The target was thioredoxin: MAVVELNKESFQKTVTGSDFVIVDFWAPWCGPCRSFAPTYEKVSDDHPNIIFAKVNTEEEREIAQYFQIRSIPTLMIFRENVIIFNQPGALPEGSFRELVQKAGELDMVEVHKQIKEENNST

The starting antibody Fv, numbered sequentially along VH and along VL, was: VH: QVQLVQSGAEVKKPGASVKVSCKAFGYFFELYEIHWVRQAPGQGLEWVGWIPPGIGDTRYAQKFQGRVTMTRDTSISTAYMELSRLRSDDTAVYYCARPLNLIQIDVLAYWGQGTMVTVSS VL: DIQMTQSPSSVSASVGDRVTIACQASQSVGSFLNWYQQRPGKAPQLLIYKASTLQSGVPSRFSGSGSGTDFTLTINSLQPEDFATYYCQQTQSYPTTFGGGTKLEIK

Predicted starting complex, target first:
Amino acid sequence: MAVVELNKESFQKTVTGSDFVIVDFWAPWCGPCRSFAPTYEKVSDDHPNIIFAKVNTEEEREIAQYFQIRSIPTLMIFRENVIIFNQPGALPEGSFRELVQKAGELDMVEVHKQIKEENNST
Amino acid sequence: QVQLVQSGAEVKKPGASVKVSCKAFGYFFELYEIHWVRQAPGQGLEWVGWIPPGIGDTRYAQKFQGRVTMTRDTSISTAYMELSRLRSDDTAVYYCARPLNLIQIDVLAYWGQGTMVTVSS
Amino acid sequence: DIQMTQSPSSVSASVGDRVTIACQASQSVGSFLNWYQQRPGKAPQLLIYKASTLQSGVPSRFSGSGSGTDFTLTINSLQPEDFATYYCQQTQSYPTTFGGGTKLEIK
């Protein structure tokens, strides 16, 4: 299935159960979100090994609050259970495809090292 | 430890361009965006924009749209801000800054030392 | 754009005093409000984020409060190193904007 809708029961399981998850935070009243949705779905069709998810921020207020979503759309990318990208705004198809490719090429050993160092800072 | 080191002071004439560099140390440069904030002499702080980690689109404050370009070179862990068609009211210290973490992406925890750009006839 | 208004623009105080600095947003910013300290000739330093969360290494004499449009930074028992300019920043919407600053001077 190309795009998965998440709620508070499925969000953590999905993000922890896969090494590459992309989340589109959106709402039905959001014009730019609706304009981005076809691009998001089109790109998802070319990456069957990546979970392309979406979260309706009107229905999932706890998730939106936890991640401090201030504007929509917001794209968030999880690799190996850590956030590696968090940016408000939609992307043109070419930029979004490049983002997905570079997110897959990221050196996750260095990412985990950096996250450990941040968690150990005082 | 995280450190941002900026290029030296610049003196420019009106109508010229300036390009300020910001070299990052002590963290995985590709993971974080870089913000640019300026401060005119005796004035407060003004956000210019930001460049996302490696892949996403830049965002500029509307007043700089069309005059500012932000780029990065991941091979040398360096971000750049170029401001064109300079005016005297562009005279300011220009700071680069990195967010606190990957959730608080607009909370500016790490700052460069600043680059003074003076625009005078 | 969300306008941030700080008051007072300057304040004189003595070591040991308690000082409060106000920051007001032109529309609600929820809790997306940060505080920075800037010493003369230095870059700003993060003190508080999310209205009331102290950054690592910031002394407990600093505290932040408020939500929506009205926010306060409080410094209890001022120390010599606290004489600086303080800025609030909203991060609710782009462009992120700063208050005009409050200069805290020794009396």
């Amino acid at each position: 299935m190309a795009v998965v809708e998440l709620n508070k029961e499925s969000f953590q399981k999905t993000v922890t159960g896969s090494d590459f998850v992309i989340v589109d935070f959106w709402a039905p009243w959001c014009g730019p979100c609706r304009s981005f949705a076809p691009t998001y779905e089109k790109v998802s069709d070319d990456h069957p090994n990546i979970i392309f998810a979406k979260v309706n921020t009107e229905e999932e207020r706890e998730i939106a609050q936890y991640f401090q979503i201030r504007s929509i759309p917001t794209l968030m990318i999880f690799r190996e259970n850590v956030i590696i990208f968090n940016q408000p705004g939609a992307l043109p198809e070419g930029s979004f495809r490049e983002l997905v490719q570079k997110a897959g090429e990221l050196d996750m050993v260095e990412v985990h090292k950096q996250i450990k160092e941040e968690n150990n800072s005082t | 430890q995280v450190q941002l080191v900026q290029s030296g002071a610049e003196v420019k004439k009106p109508g010229a361009s300036v390009k300020v560099s910001c070299k990052a140390f002590g963290y995985f440069f590709e993971l974080y965006e870089i913000h640019w904030v300026r401060q005119a002499p005796g004035q407060g702080l003004e956000w210019v924009g930001w460049i996302p980690p490696g892949i996403g689109d830049t965002r500029y404050a509307q007043k700089f749209q069309g005059r500012v370009t932000m780029t990065r070179d991941t091979s040398i862990s360096t971000a750049y801000m170029e401001l064109s068609r300079l005016r005297s009211d562009d005279t300011a210290v220009y700071y680069c800054a990195r967010p606190l973490n990957l959730i608080q992406i607009d909370v500016l925890a790490y700052w460069g030392q600043g680059t003074m750009v003076t625009v005078s006839s | 754009d969300i306008q941030m208004t700080q008051s007072p623009s300057s304040v004189s105080a003595s070591v040991g005093d308690r000082v409060t600095i106000a920051c007001q947003a032109s529309q609600s910013v929820g809790s997306f409000l940060n505080w920075y300290q800037q010493r003369p000739g230095k870059a700003p330093q993060l003190l508080i984020y999310k209205a009331s969360t102290l950054q690592s290494g910031v002394p407990s004499r600093f505290s932040g409060s408020g939500s929506g449009t009205d926010f306060t930074l409080t410094i209890n028992s001022l120390q010599p190193e606290d004489f600086a300019t303080y800025y609030c920043q909203q991060t609710q919407s782009y462009p992120t904007t700063f208050g005009g600053g409050t200069k805290l001077e020794i009396k």

All structures and binding effects described here were predicted by computation, and none was measured in an experiment.

## Candidate 1: VH G54M

The edit G54M, in CDR-H2, gave a large predicted gain over the starting design. VH Gly54 had made no lasting contact, whereas methionine lay against target Lys102 and Leu106 and formed a backbone hydrogen bond to Lys102. Neighbouring VH Ile55 also reached target Phe85 and Leu91. The added nonpolar packing probably outweighed two drawbacks: VH Arg72 came near the like charge of target Lys102, and VH Tyr32 lost its hydrogen bond to target Glu118. This candidate became the parent, the design on which further edits were made.

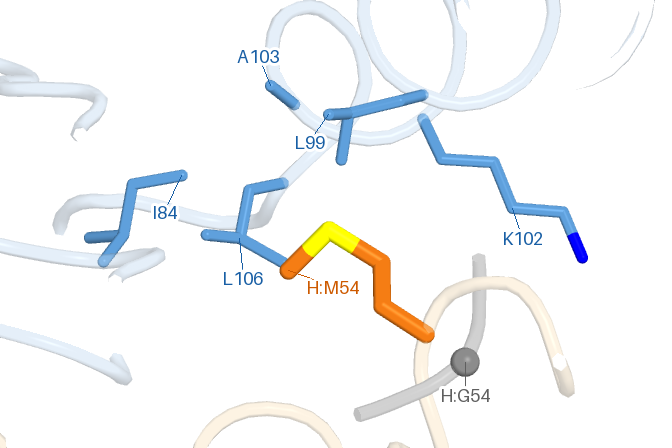
VH G54M, with the old residue in gray, the new side chain in orange, and target Ile84, Leu99, Lys102, Ala103 and Leu106 in blue. Dashes in these pictures mark polar contacts in a single prediction; the discussion ignores those that don't recur across predictions.

## Candidate 2: VH L31F

With L31F in CDR-H1, the antibody was predicted to bind more weakly than the parent. Phenylalanine met the same target residues as leucine: Ile84, Leu106 and Val111. However, VH Phe28 and Met54 both lost target Leu106 and VH Ile55 lost target Glu98, although VH Met54 picked up target Leu99. The rigid ring may have displaced its neighbours. Leucine was retained.

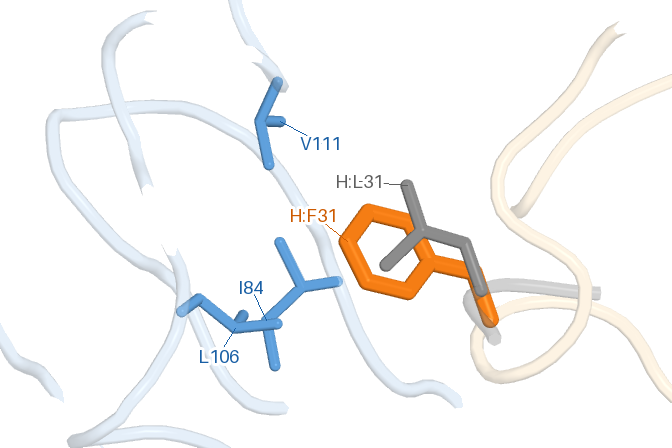
VH L31F beside target Ile84, Leu106 and Val111.

## Candidate 3: VH I105E

A large predicted loss followed I105E in CDR-H3. Isoleucine had rested against Asn86 on a target strand, and glutamate exchanged this for a salt bridge to target Arg70, while VL Lys50 gained contact with target Gln68. Because that arginine already paired with VH Asp106, a second carboxylate may have offered too little to repay the lost packing and the cost of shedding water. The edit was discarded.

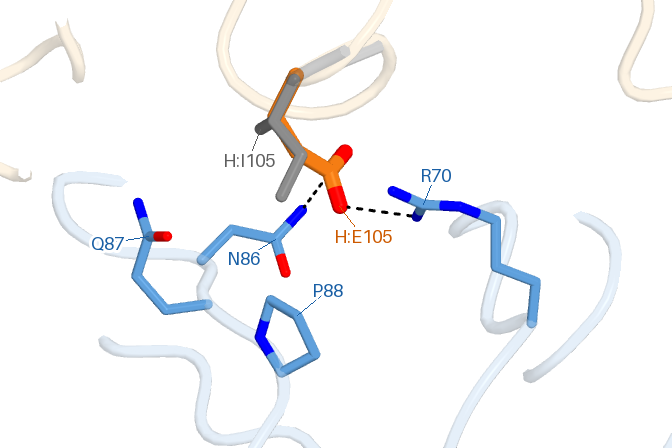
VH I105E with target Arg70, Asn86, Gln87 and Pro88.

## Candidate 4: VH I103F

The CDR-H3 edit I103F weakened predicted binding. Both side chains touched target Phe67, Gln68 and Ile83, so the ring found no new partner. VH Tyr32 regained its hydrogen bond to target Glu118, but VH Gln104 no longer lay against target Gln68, nor VH Phe28 against target Glu110. The site seemed to accommodate a branched aliphatic group better, and the parent stood.

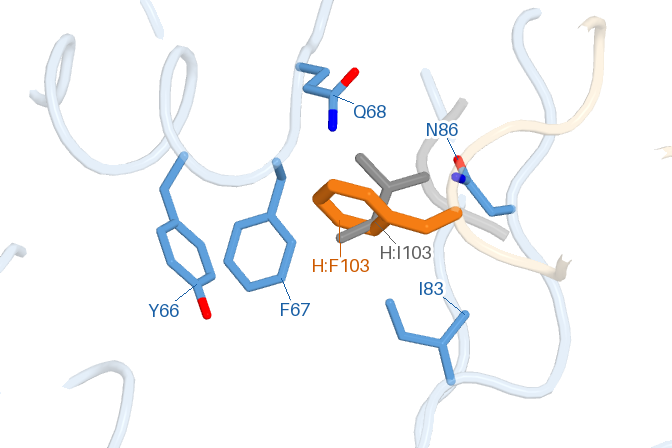
VH I103F near target Phe67, Gln68 and Ile83.

## Candidate 5: VH I103W

Placing tryptophan at the same position, I103W, brought a predicted loss. The indole kept target Phe67 and Ile83, but both it and VH Gln104 lacked the parent's packing against target Gln68. Again the bond from VH Tyr32 to target Glu118 returned without rescuing the candidate. The two aromatic edits together suggested that bulk here disturbed the loop's fit around Gln68, and isoleucine stayed.

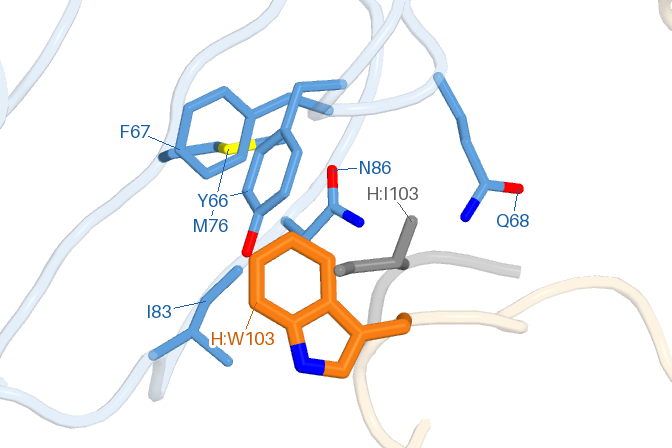
VH I103W among target Tyr66, Phe67, Gln68 and Ile83.

## Candidate 6: VH Y110F

Predicted binding was essentially unchanged by Y110F in CDR-H3. Neither ring engaged the target consistently, so the deleted hydroxyl probably had little role in recognition. The edit was not carried forward.

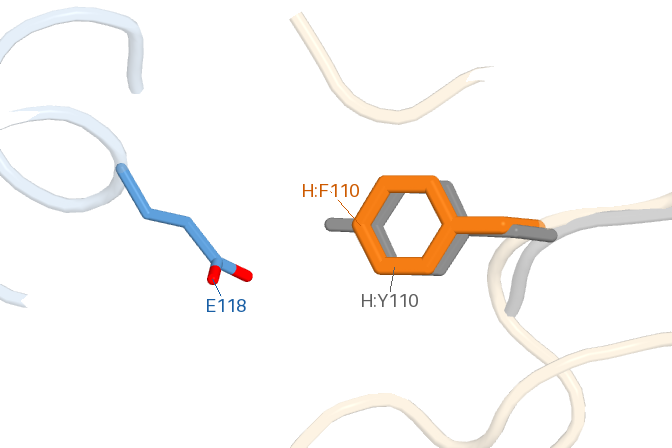
VH Y110F and target Glu118.

## Candidate 7: VH D57M

The candidate bearing D57M in CDR-H2 was predicted to bind about as tightly as the parent. Methionine preserved aspartate's contact with target Leu91 and added Ser95, while VH Met54 reached target Leu99. These extra contacts brought no evident benefit, perhaps because they buried little surface. Aspartate remained.

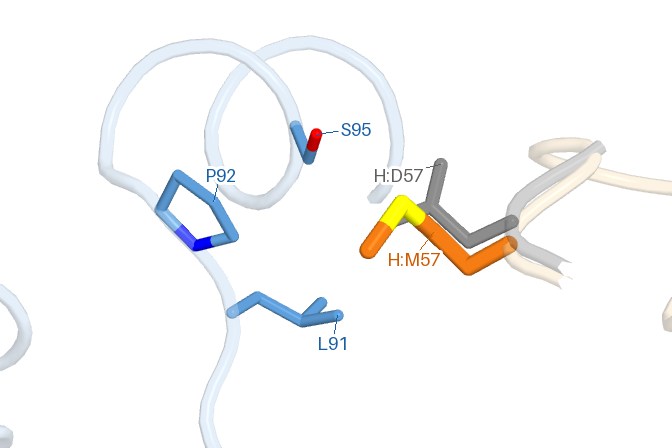
VH D57M beside target Leu91, Pro92 and Ser95.

## Candidate 8: VH F28I

With F28I in CDR-H1, the antibody was predicted to bind more tightly. Phenylalanine had touched target Leu106, Glu110 and Val111. Isoleucine gave up Leu106, kept the other two, and added packing and a backbone hydrogen bond at target Gln114. The smaller side chain may have let the loop settle against this helix. The predicted gain came even though VH Met54 lost target Leu106 and VH Arg98 lost its salt bridge to target Glu118. This candidate became the parent.

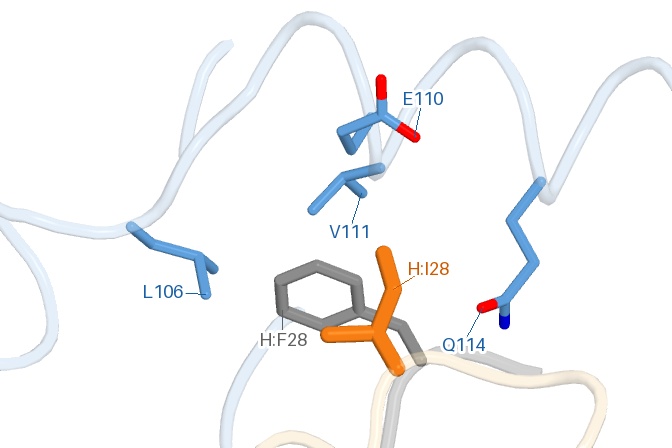
VH F28I with target Leu106, Glu110, Val111 and Gln114.

## Candidate 9: VL T91E

In CDR-L3, T91E made no appreciable difference to predicted binding. The backbone hydrogen bond to target Arg70 persisted, and a salt bridge replaced threonine's side-chain hydrogen bond to the same residue. The charge attraction was plausibly offset by the greater cost of desolvating glutamate. The parent kept threonine.

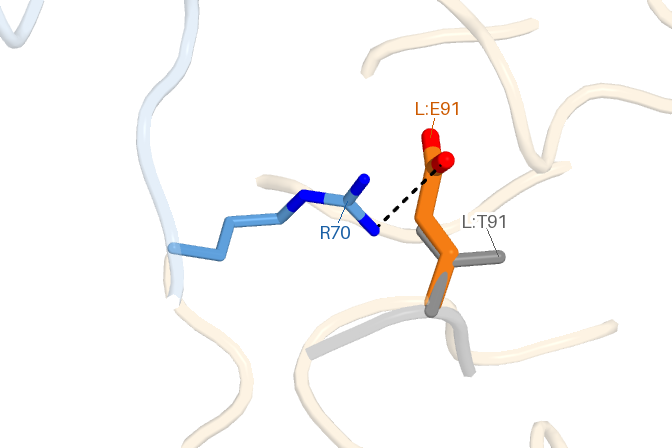
VL T91E and target Arg70.

## Candidate 10: VH L102F

The edit L102F, in CDR-H3, produced a predicted loss. Leucine had spanned Ile83 and Ile84 on the target strand. Phenylalanine covered only Ile83, though the backbone hydrogen bond to target Asn86 survived. New contacts from VH Glu33 to target Gln87 and from VL Gln92 to target Arg70 did not compensate. A flat ring apparently matched this surface less well, and the edit was dropped.

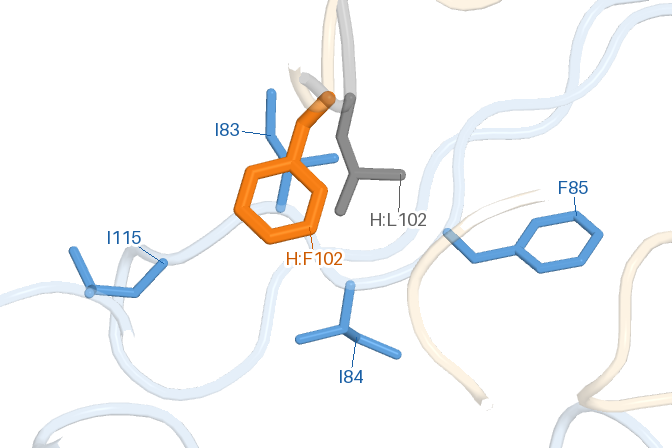
VH L102F near target Ile83, Ile84, Phe85 and Ile115.

## Candidate 11: VH P52Q

Tighter binding was predicted for P52Q in CDR-H2. Proline had touched only target Gln87, while glutamine extended to Phe85 as well. The surroundings rearranged: VH Asp57 lay against target Gln87 and replaced VH Glu33 as its hydrogen-bond partner, VH Ile55 released target Phe85, and target Pro88 passed from VH Trp50 to VH Ile105. Either the longer reach or the removal of proline's backbone constraint could have helped. The candidate was adopted as the parent.

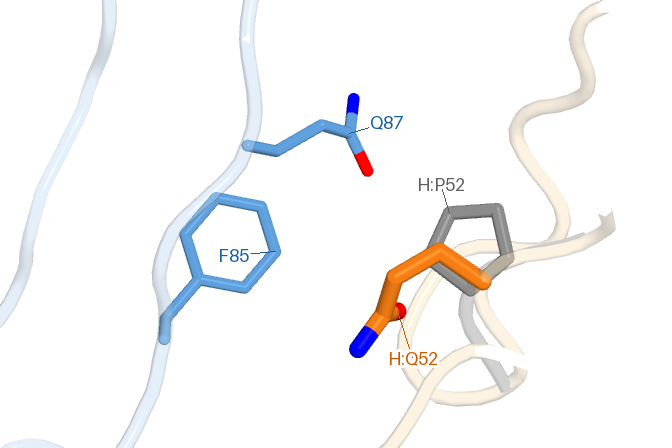
VH P52Q beside target Phe85 and Gln87.

## Candidate 12: VH M54L

The CDR-H2 edit M54L was predicted to be neutral. In this parent methionine rested against target Lys102 alone, and leucine did likewise. Either nonpolar side chain seemed able to cover the lysine's hydrocarbon stem. Methionine was kept.

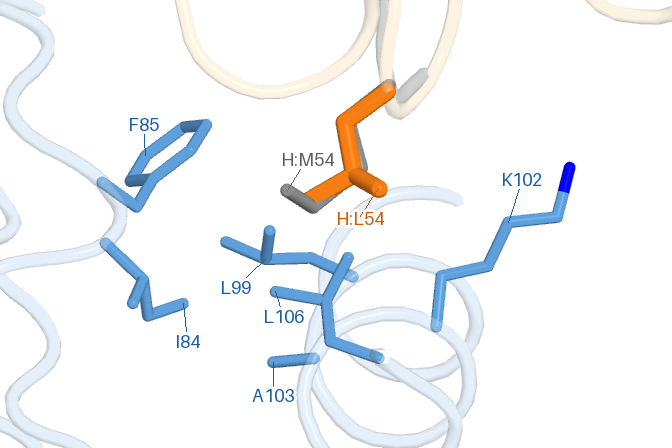
VH M54L with target Leu99, Lys102, Ala103 and Leu106.

## Candidate 13: VH Y27S

After Y27S in CDR-H1, predicted binding stayed level with the parent's. Tyrosine and serine each only grazed target Gln114, which probably explained why a whole ring could be spared. The parent was unchanged.

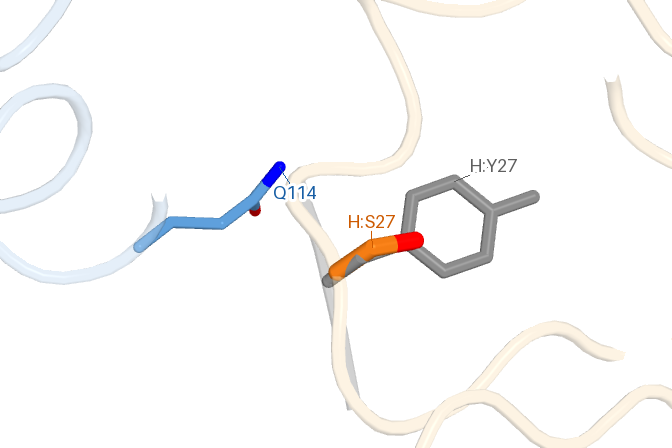
VH Y27S and target Gln114.

## Candidate 14: VH L31R

Neither a clear gain nor a clear loss was predicted for L31R in CDR-H1. Leucine had contacted target Ile84 and Leu106. Arginine lay along target Leu106 and Val111 and hydrogen-bonded to the backbone of Ile83, while VH Tyr32 lost its hydrogen bond to target Gln114. Unlike the rigid phenylalanine tried earlier, the flexible arginine stem may have stood in for leucine, with the other changes roughly cancelling. The edit was not retained.

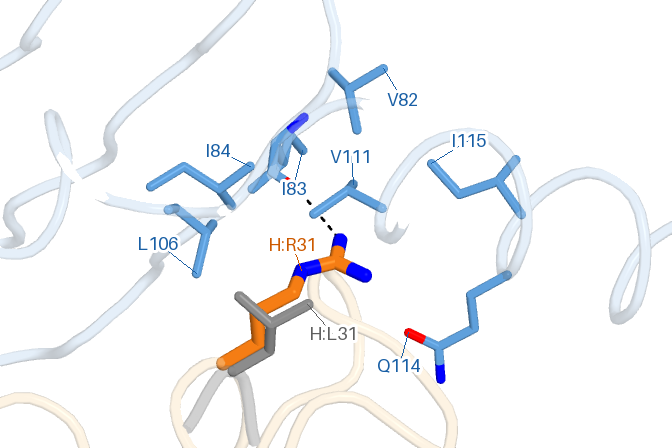
VH L31R among target Ile83, Ile84, Leu106, Val111 and Gln114.

## The resulting design

The best design was candidate 11, which combined VH G54M, F28I and P52Q. Its interface was modelled with confidence, and it was predicted to bind much more tightly than the starting Fv.

Its sequence was: VH: QVQLVQSGAEVKKPGASVKVSCKAFGYIFELYEIHWVRQAPGQGLEWVGWIQPMIGDTRYAQKFQGRVTMTRDTSISTAYMELSRLRSDDTAVYYCARPLNLIQIDVLAYWGQGTMVTVSS VL: DIQMTQSPSSVSASVGDRVTIACQASQSVGSFLNWYQQRPGKAPQLLIYKASTLQSGVPSRFSGSGSGTDFTLTINSLQPEDFATYYCQQTQSYPTTFGGGTKLEIK

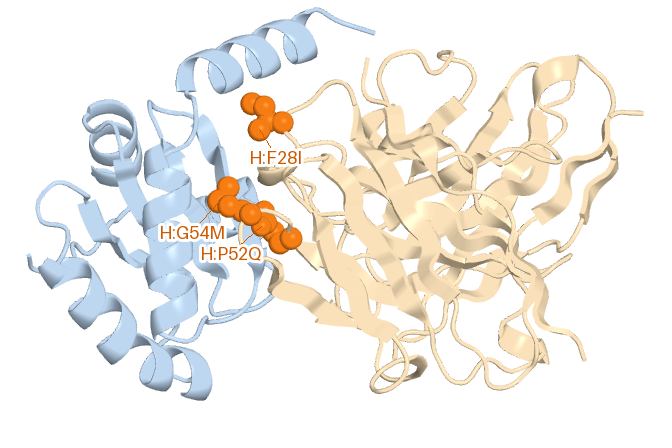
The whole final complex, with the target in pale blue, the binder in pale orange and the side chains that differ from the start as orange spheres.

The predictions favored an interface carried mainly by VH. Along the target strand from Ile83 to Pro88, they preferred aliphatic side chains at VH Leu102, Ile103 and Ile105, with polar VH Gln52 and Asp57 beside target Gln87. Against the target helices, they favored methionine or leucine at VH 54 and isoleucine over phenylalanine at VH 28, while VH 31 accepted leucine or arginine. Target Arg70 was held by VH Asp106, VL Phe32 and the backbone of VL Thr91, and further acidic partners gave no predicted advantage. VH 27, 57 and 110 tolerated the edits tried. The choices to avoid, by these predictions, were aromatic rings at VH 31, 102 and 103, glutamate at VH 105 and glycine at VH 54.